The target was an acetyltransferase, with the sequence: MTMDAKGPAEGIHRAGRPLRVRLRSALLLLPAWYLPSSSLRVAFHRLRGAKVSKSAEVGYSVIIDNLYPEKVVIADSATVSARTTILAHDESFAYTGRGAQVIAETRIEQGAFVGVHCVILPGVTIGSRAIVGAGSVVTRDVPPDTVVAGVPARPVTSARRAPPTA

The starting design was a 72-residue minibinder: SEKEAAIAKLEQEFKDFKGEVKMVLGQKEDLKKDFSSEKHKKILEAALDLFEASAQGVINQFKLDIAAAKAQ

Here is the predicted structure of the unmutated complex.
Amino acid sequence: MTMDAKGPAEGIHRAGRPLRVRLRSALLLLPAWYLPSSSLRVAFHRLRGAKVSKSAEVGYSVIIDNLYPEKVVIADSATVSARTTILAHDESFAYTGRGAQVIAETRIEQGAFVGVHCVILPGVTIGSRAIVGAGSVVTRDVPPDTVVAGVPARPVTSARRAPPTA
Amino acid sequence: SEKEAAIAKLEQEFKDFKGEVKMVLGQKEDLKKDFSSEKHKKILEAALDLFEASAQGVINQFKLDIAAAKAQ
Repeated sequence: MTMDAKGPAEGIHRAGRPLRVRLRSALLLLPAWYLPSSSLRVAFHRLRGAKVSKSAEVGYSVIIDNLYPEKVVIADSATVSARTTILAHDESFAYTGRGAQVIAETRIEQGAFVGVHCVILPGVTIGSRAIVGAGSVVTRDVPPDTVVAGVPARPVTSARRAPPTA
Repeated sequence: SEKEAAIAKLEQEFKDFKGEVKMVLGQKEDLKKDFSSEKHKKILEAALDLFEASAQGVINQFKLDIAAAKAQ
């Protein structure tokens, strides 16, 4: 996780985004989560400002950062499976007085596959054609063509289990 | 006064929210062009109608809040 060096000196940014942006985004969340085809869900994630390729597959109930969707990039032919959370901000240190808010672009690169129920932390890049095993918490960049799994996610060195398919 | 400033801020937020709603709804016809399926187009339209109805609820609440603030 990357932290901003301008931390506590600027105080705690608890107000976040303008009310108009938060309301617009919130009103679009249900279609983005639950509409019955990936292309419909992608359309509503894009209306929320997320940078999701029209060729990406996005599962049911995928959370694309509720406050900073425009800081999330999902590239061509990438797959993000159901119930995965992609974060682009972390306010925990700011809210607890321990540091600065983190806002960082999070990327799922071309052809990458993210399994169900993962958490991708702010600022992480999932490299092209990488595979993230179901239930993983990804705290660091994943190189292209690499399979990772676990909490925290680590490279899979031998096939104890085949990576899950979408 | 502090009350007058609070009312002005609320009125500005209301104006801004209406602009955001208009911008989303204005994308409907272009967004429909991305779909060849009539089923998907109907679902898209229904989802935008729900967004519009929900947004109207928020608009109504703004009006009530502004009226209440002016009556104080």

The site was a largely helical, hydrophobic surface that included target L23, L27, L28, L40, F44 and L47, flanked by the positively charged R20, R24 and K54. The binder covered it with two helices and their connecting loop. All structures and effects on binding were computed rather than measured. Each mutant was made from, and compared with, the best design so far, termed the reference.

## D34→L

Binder D34, on the first helix, formed a salt bridge with target K54. With leucine in its place, computed binding went down sharply, and the mutant was discarded. It could not be placed reliably on the target, so its contacts were unknown, but loss of the charge pair was a plausible cause.

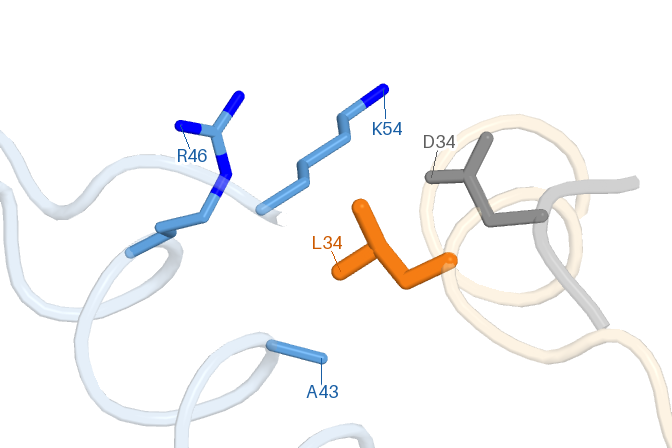
D34→L overlaid on the earlier pose, with the old side chain in gray, the new one in orange and target A43, R46 and K54 in blue. Each close-up shows one of several predicted models, with close polar atoms joined by dashes; a bond that most other predictions lack is treated as absent in the text.

## S54→Q

On the second helix, S54, which only grazed target L27, was changed to glutamine. Computed binding went up, and this mutant became the reference. Glutamine also made little contact with L27, but binder F62 now lay against target L19 and L23, suggesting an indirect benefit from how the helix settled.

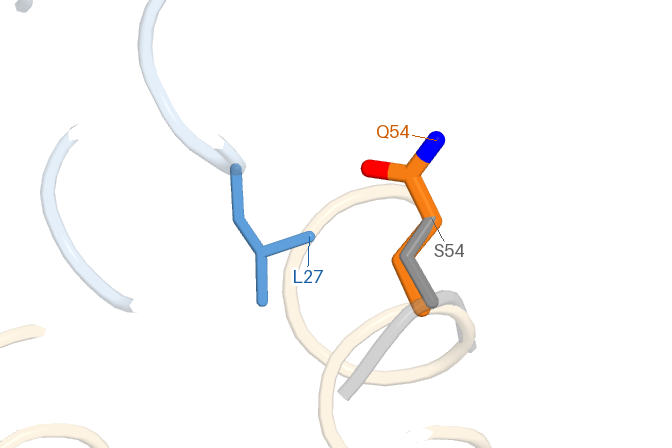
S54→Q beside target L27.

## A47→M

Methionine replaced A47, a second-helix residue resting on target L35 and F44. Computed binding went down, so alanine stayed. The longer side chain also reached target P31, while binder I43 lost touch with target P36. It may have been too bulky for a closely fitting spot.

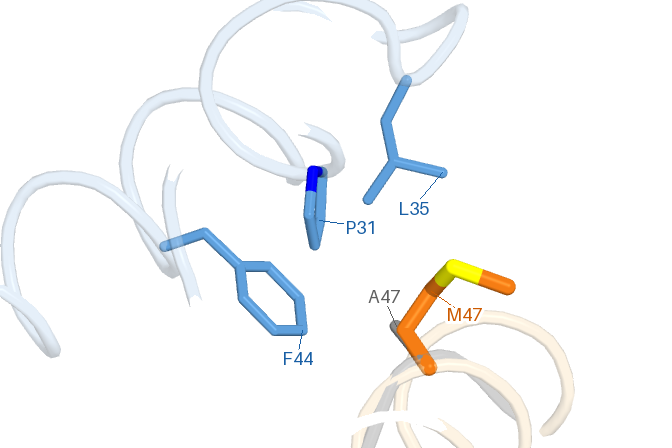
A47→M among target P31, L35 and F44, with the old binder overlaid on the new pose.

## F17→W and V24→T

Two first-helix residues changed together: F17, which touched target R20, L23 and L27, and V24, which touched target R24, L28 and L47. Computed binding was essentially unchanged, and the pair was not kept. Tryptophan added target R24, and threonine hydrogen-bonded to that arginine. Elsewhere, binder F35 and F51 gained contacts while F62 lost its own. The substitutions could have been individually neutral or have offset each other.

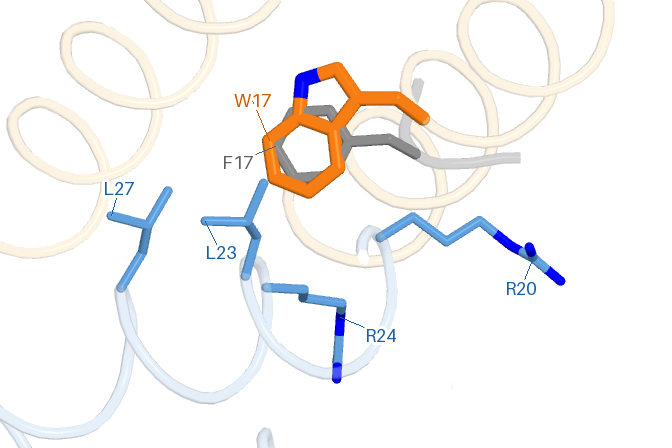
F17→W with target R20, L23, R24 and L27.

## A47→S

Serine added a hydroxyl to binder A47, next to target L35 and F44. Computed binding held about level, and the reference stood. Serine touched only F44, and was probably tolerated because it is nearly as small as alanine.

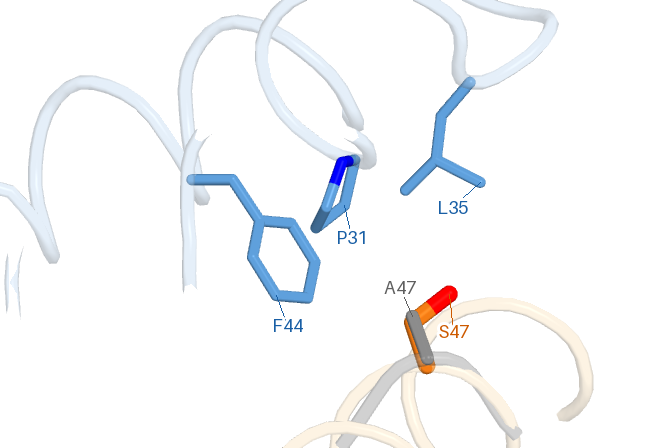
A47→S near target P31, L35 and F44.

## E13→D and E20→A

This mutant altered two first-helix glutamates. E13 brushed target L19 and R20, whereas E20 formed salt bridges with target R20 and R24. Computed binding went down steeply, and neither substitution was retained. No dependable bound arrangement emerged. Removing the charge that paired with the arginines was the likelier cause, although the substitutions were not tested separately.

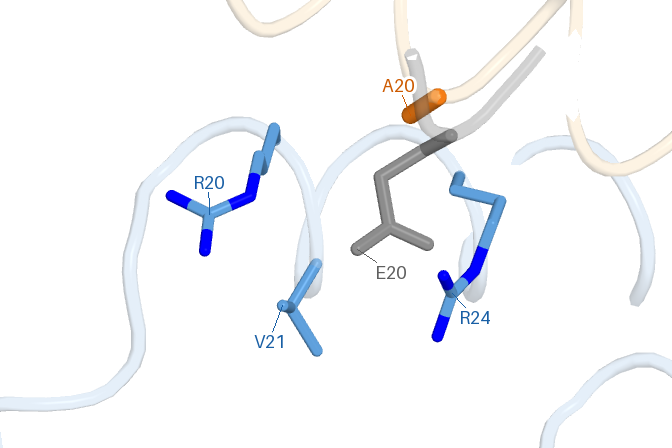
E20→A with target R20, V21 and R24.

## F35→L

In the binder's loop, F35 lay against target S39 and L40. Substituting leucine sent computed binding down, so phenylalanine remained. Leucine kept both partners, while binder H40 gained target S37 and binder F62 lost target L19. The broad aromatic ring presumably covered this patch more fully.

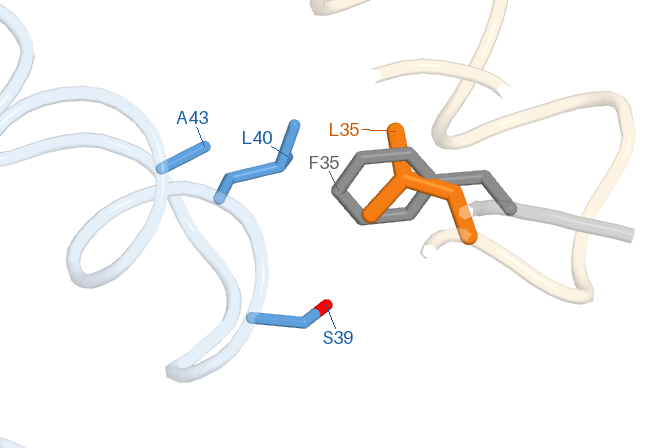
F35→L beside target S39, L40 and A43.

## L44→A

Binder L44, which met target F44 from the second helix, was shortened to alanine. Computed binding went down, and the mutant was set aside. Alanine scarcely reached target L40 and F44, consistent with lost hydrophobic packing. On the first helix, L31 gained target A43 and V24 lost target L47.

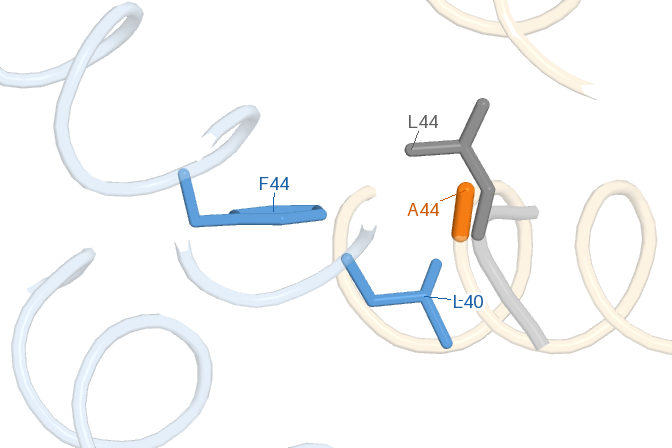
L44→A facing target L40 and F44.

## F17→W

Tryptophan was next introduced alone at binder F17, whose ring contacted target R20, L23 and L27. Computed binding went up, and the substitution joined S54→Q in the reference. The larger ring extended to target R24, although binder V24 and F62 lost contacts. An indole can lie against both leucines and arginines, which may explain the gain. By comparison, V24→T appeared to have cancelled this benefit earlier, despite its hydrogen bond.

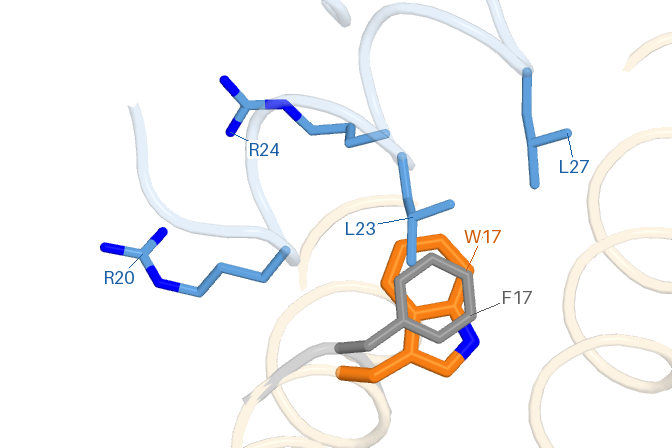
F17→W among target R20, L23, R24 and L27.

## L48→V

Valine replaced L48, another second-helix neighbour of target F44. The result was lower computed binding, and leucine was retained. Valine still touched F44, so the contacts offered no clear explanation. Its shorter reach or lower helix propensity may have mattered.

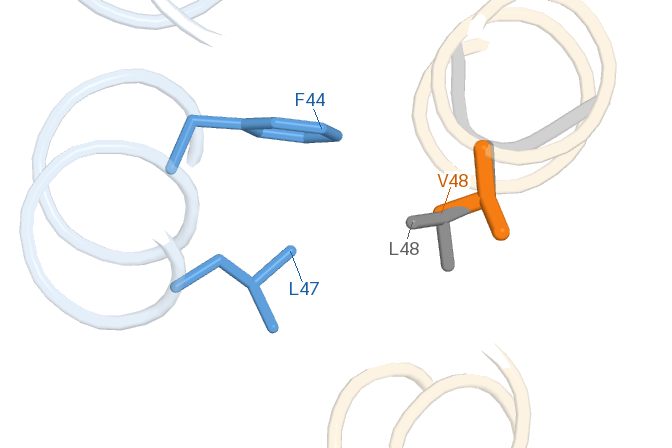
L48→V with target F44 and L47.

## D34→W and F51→V

Binder D34, the salt-bridge partner of target K54, was changed along with binder F51, which covered target L27 and L28. Computed binding went down by a wide margin, and both substitutions were dropped. Tryptophan spread over target V42, A43, R46 and K54 without a salt bridge, while valine still touched both leucines. The lost charge would fit the result of D34→L, but the smaller side chain at binder position 51 could also have contributed.

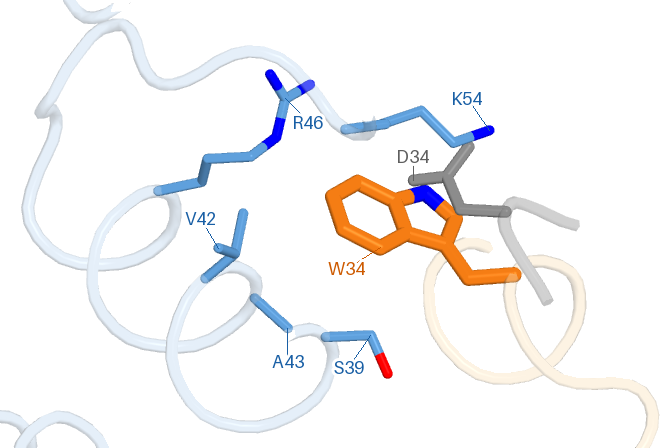
D34→W near target S39, V42, A43, R46 and K54.

## A47→Y

In the current reference, binder A47 contacted only target F44. With tyrosine there, computed binding went down, and alanine again stayed. Like methionine, tyrosine touched target P31, L35 and F44 while binder I43 parted from target P36, strengthening the inference that space was limited.

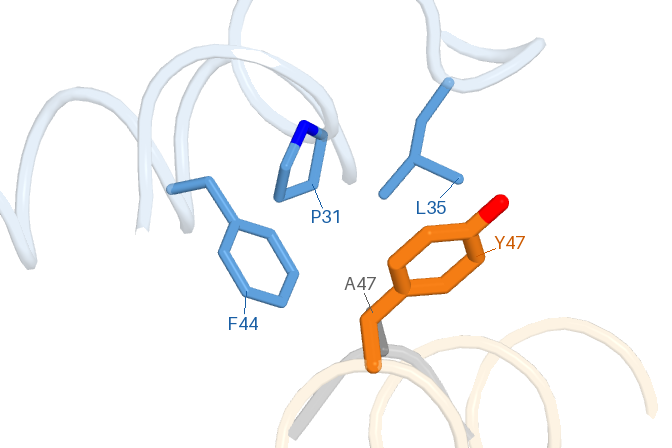
A47→Y among target P31, L35 and F44.

## Q27→F

First-helix Q27, lying against target L47, was exchanged for phenylalanine. Computed binding barely moved, and the substitution was not adopted. The ring met the same leucine and found no new partner, so extra hydrophobicity seemed to offer little here.

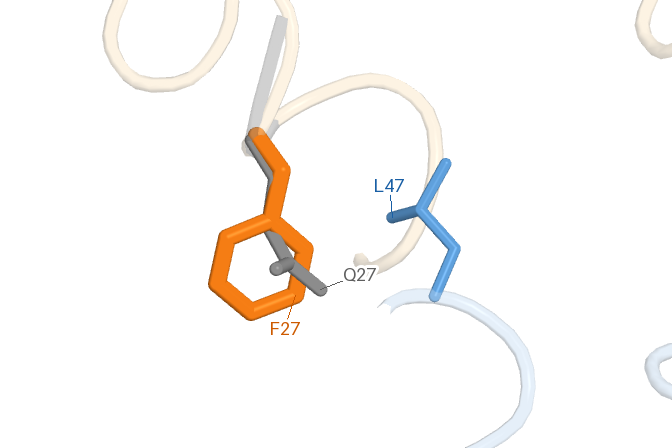
Q27→F beside target L47.

## A47→T

Threonine was placed at binder A47, opposite target F44. Computed binding stayed much the same, leaving the reference in place. Threonine added target P31, and binder I43 again lost target P36. Because that loss was tolerated here, bulk itself seemed the better explanation for the methionine and tyrosine results.

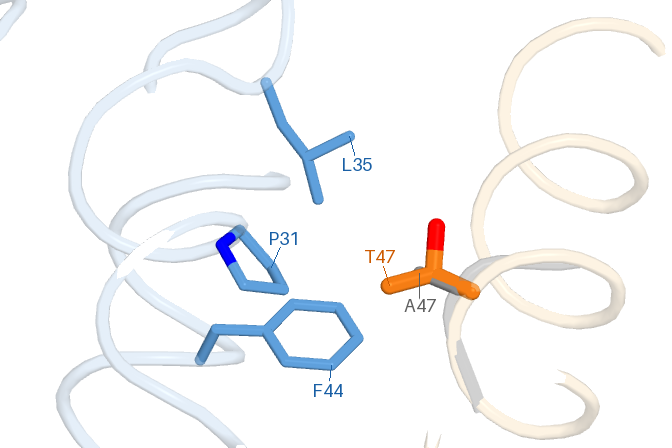
A47→T with target P31, L35 and F44.

## L31→Y and H40→D

One residue changed on each binder helix: L31, which touched target L47, and H40, which touched target L40. Computed binding went up, and both substitutions entered the reference. Tyrosine spanned target A43, R46 and L47, whereas aspartate only skimmed target S37 and L40. The ring's wider coverage was a plausible source of the gain, but neither substitution was tested alone.

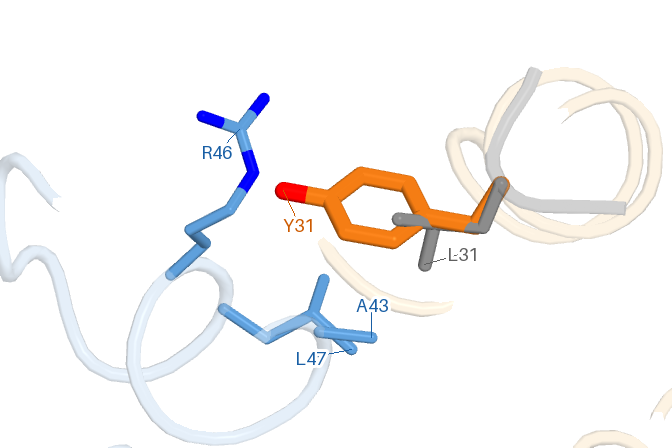
L31→Y against target A43, R46 and L47.

## Q54→L

Binder Q54, by now resting against target L27, was replaced with leucine. Computed binding went down sharply, so glutamine was kept. Leucine still met L27, and binder M23 and V24 gained target R24 and L28, respectively, so the contacts did not account for the drop. A long side chain with a polar end may have suited this position better.

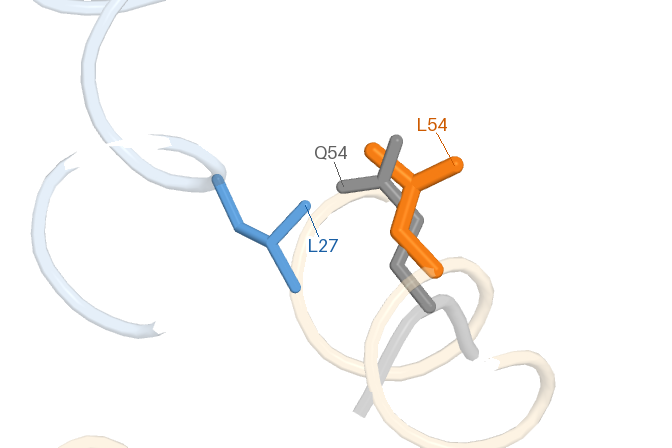
Q54→L next to target L27.

## The resulting design

The best design carried F17→W, L31→Y, H40→D and S54→Q. Its interface was modelled with confidence, and its computed binding was far above that of the starting design.

Its sequence was: SEKEAAIAKLEQEFKDWKGEVKMVLGQKEDYKKDFSSEKDKKILEAALDLFEAQAQGVINQFKLDIAAAKAQ

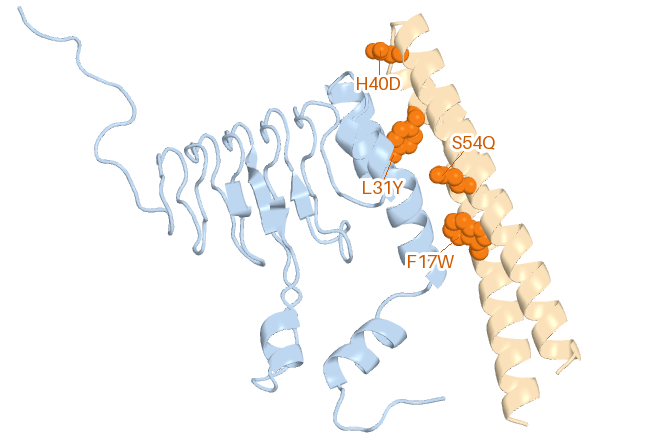
The final complex, with the target in pale blue, the binder in pale orange and the substituted side chains as orange spheres.

Overall, the predictions favored a hydrophobic centre flanked by acidic residues, with binder E20 paired to target R20 and R24, and binder D34 to target K54. Between them, they favored aromatic side chains: W17 across the target's arginines and neighbouring leucines, F35 on target S39 and L40, and possibly Y31 and F51, whose effects were never isolated. Around target F44, the preferred binder residues were leucines at 44 and 48 and a small side chain at 47, while glutamine did best at binder position 54. The predictions argued against removing the salt bridges, shrinking binder F35, L44 or L48, adding bulk at 47, or placing leucine at 54, even where such changes brought new contacts.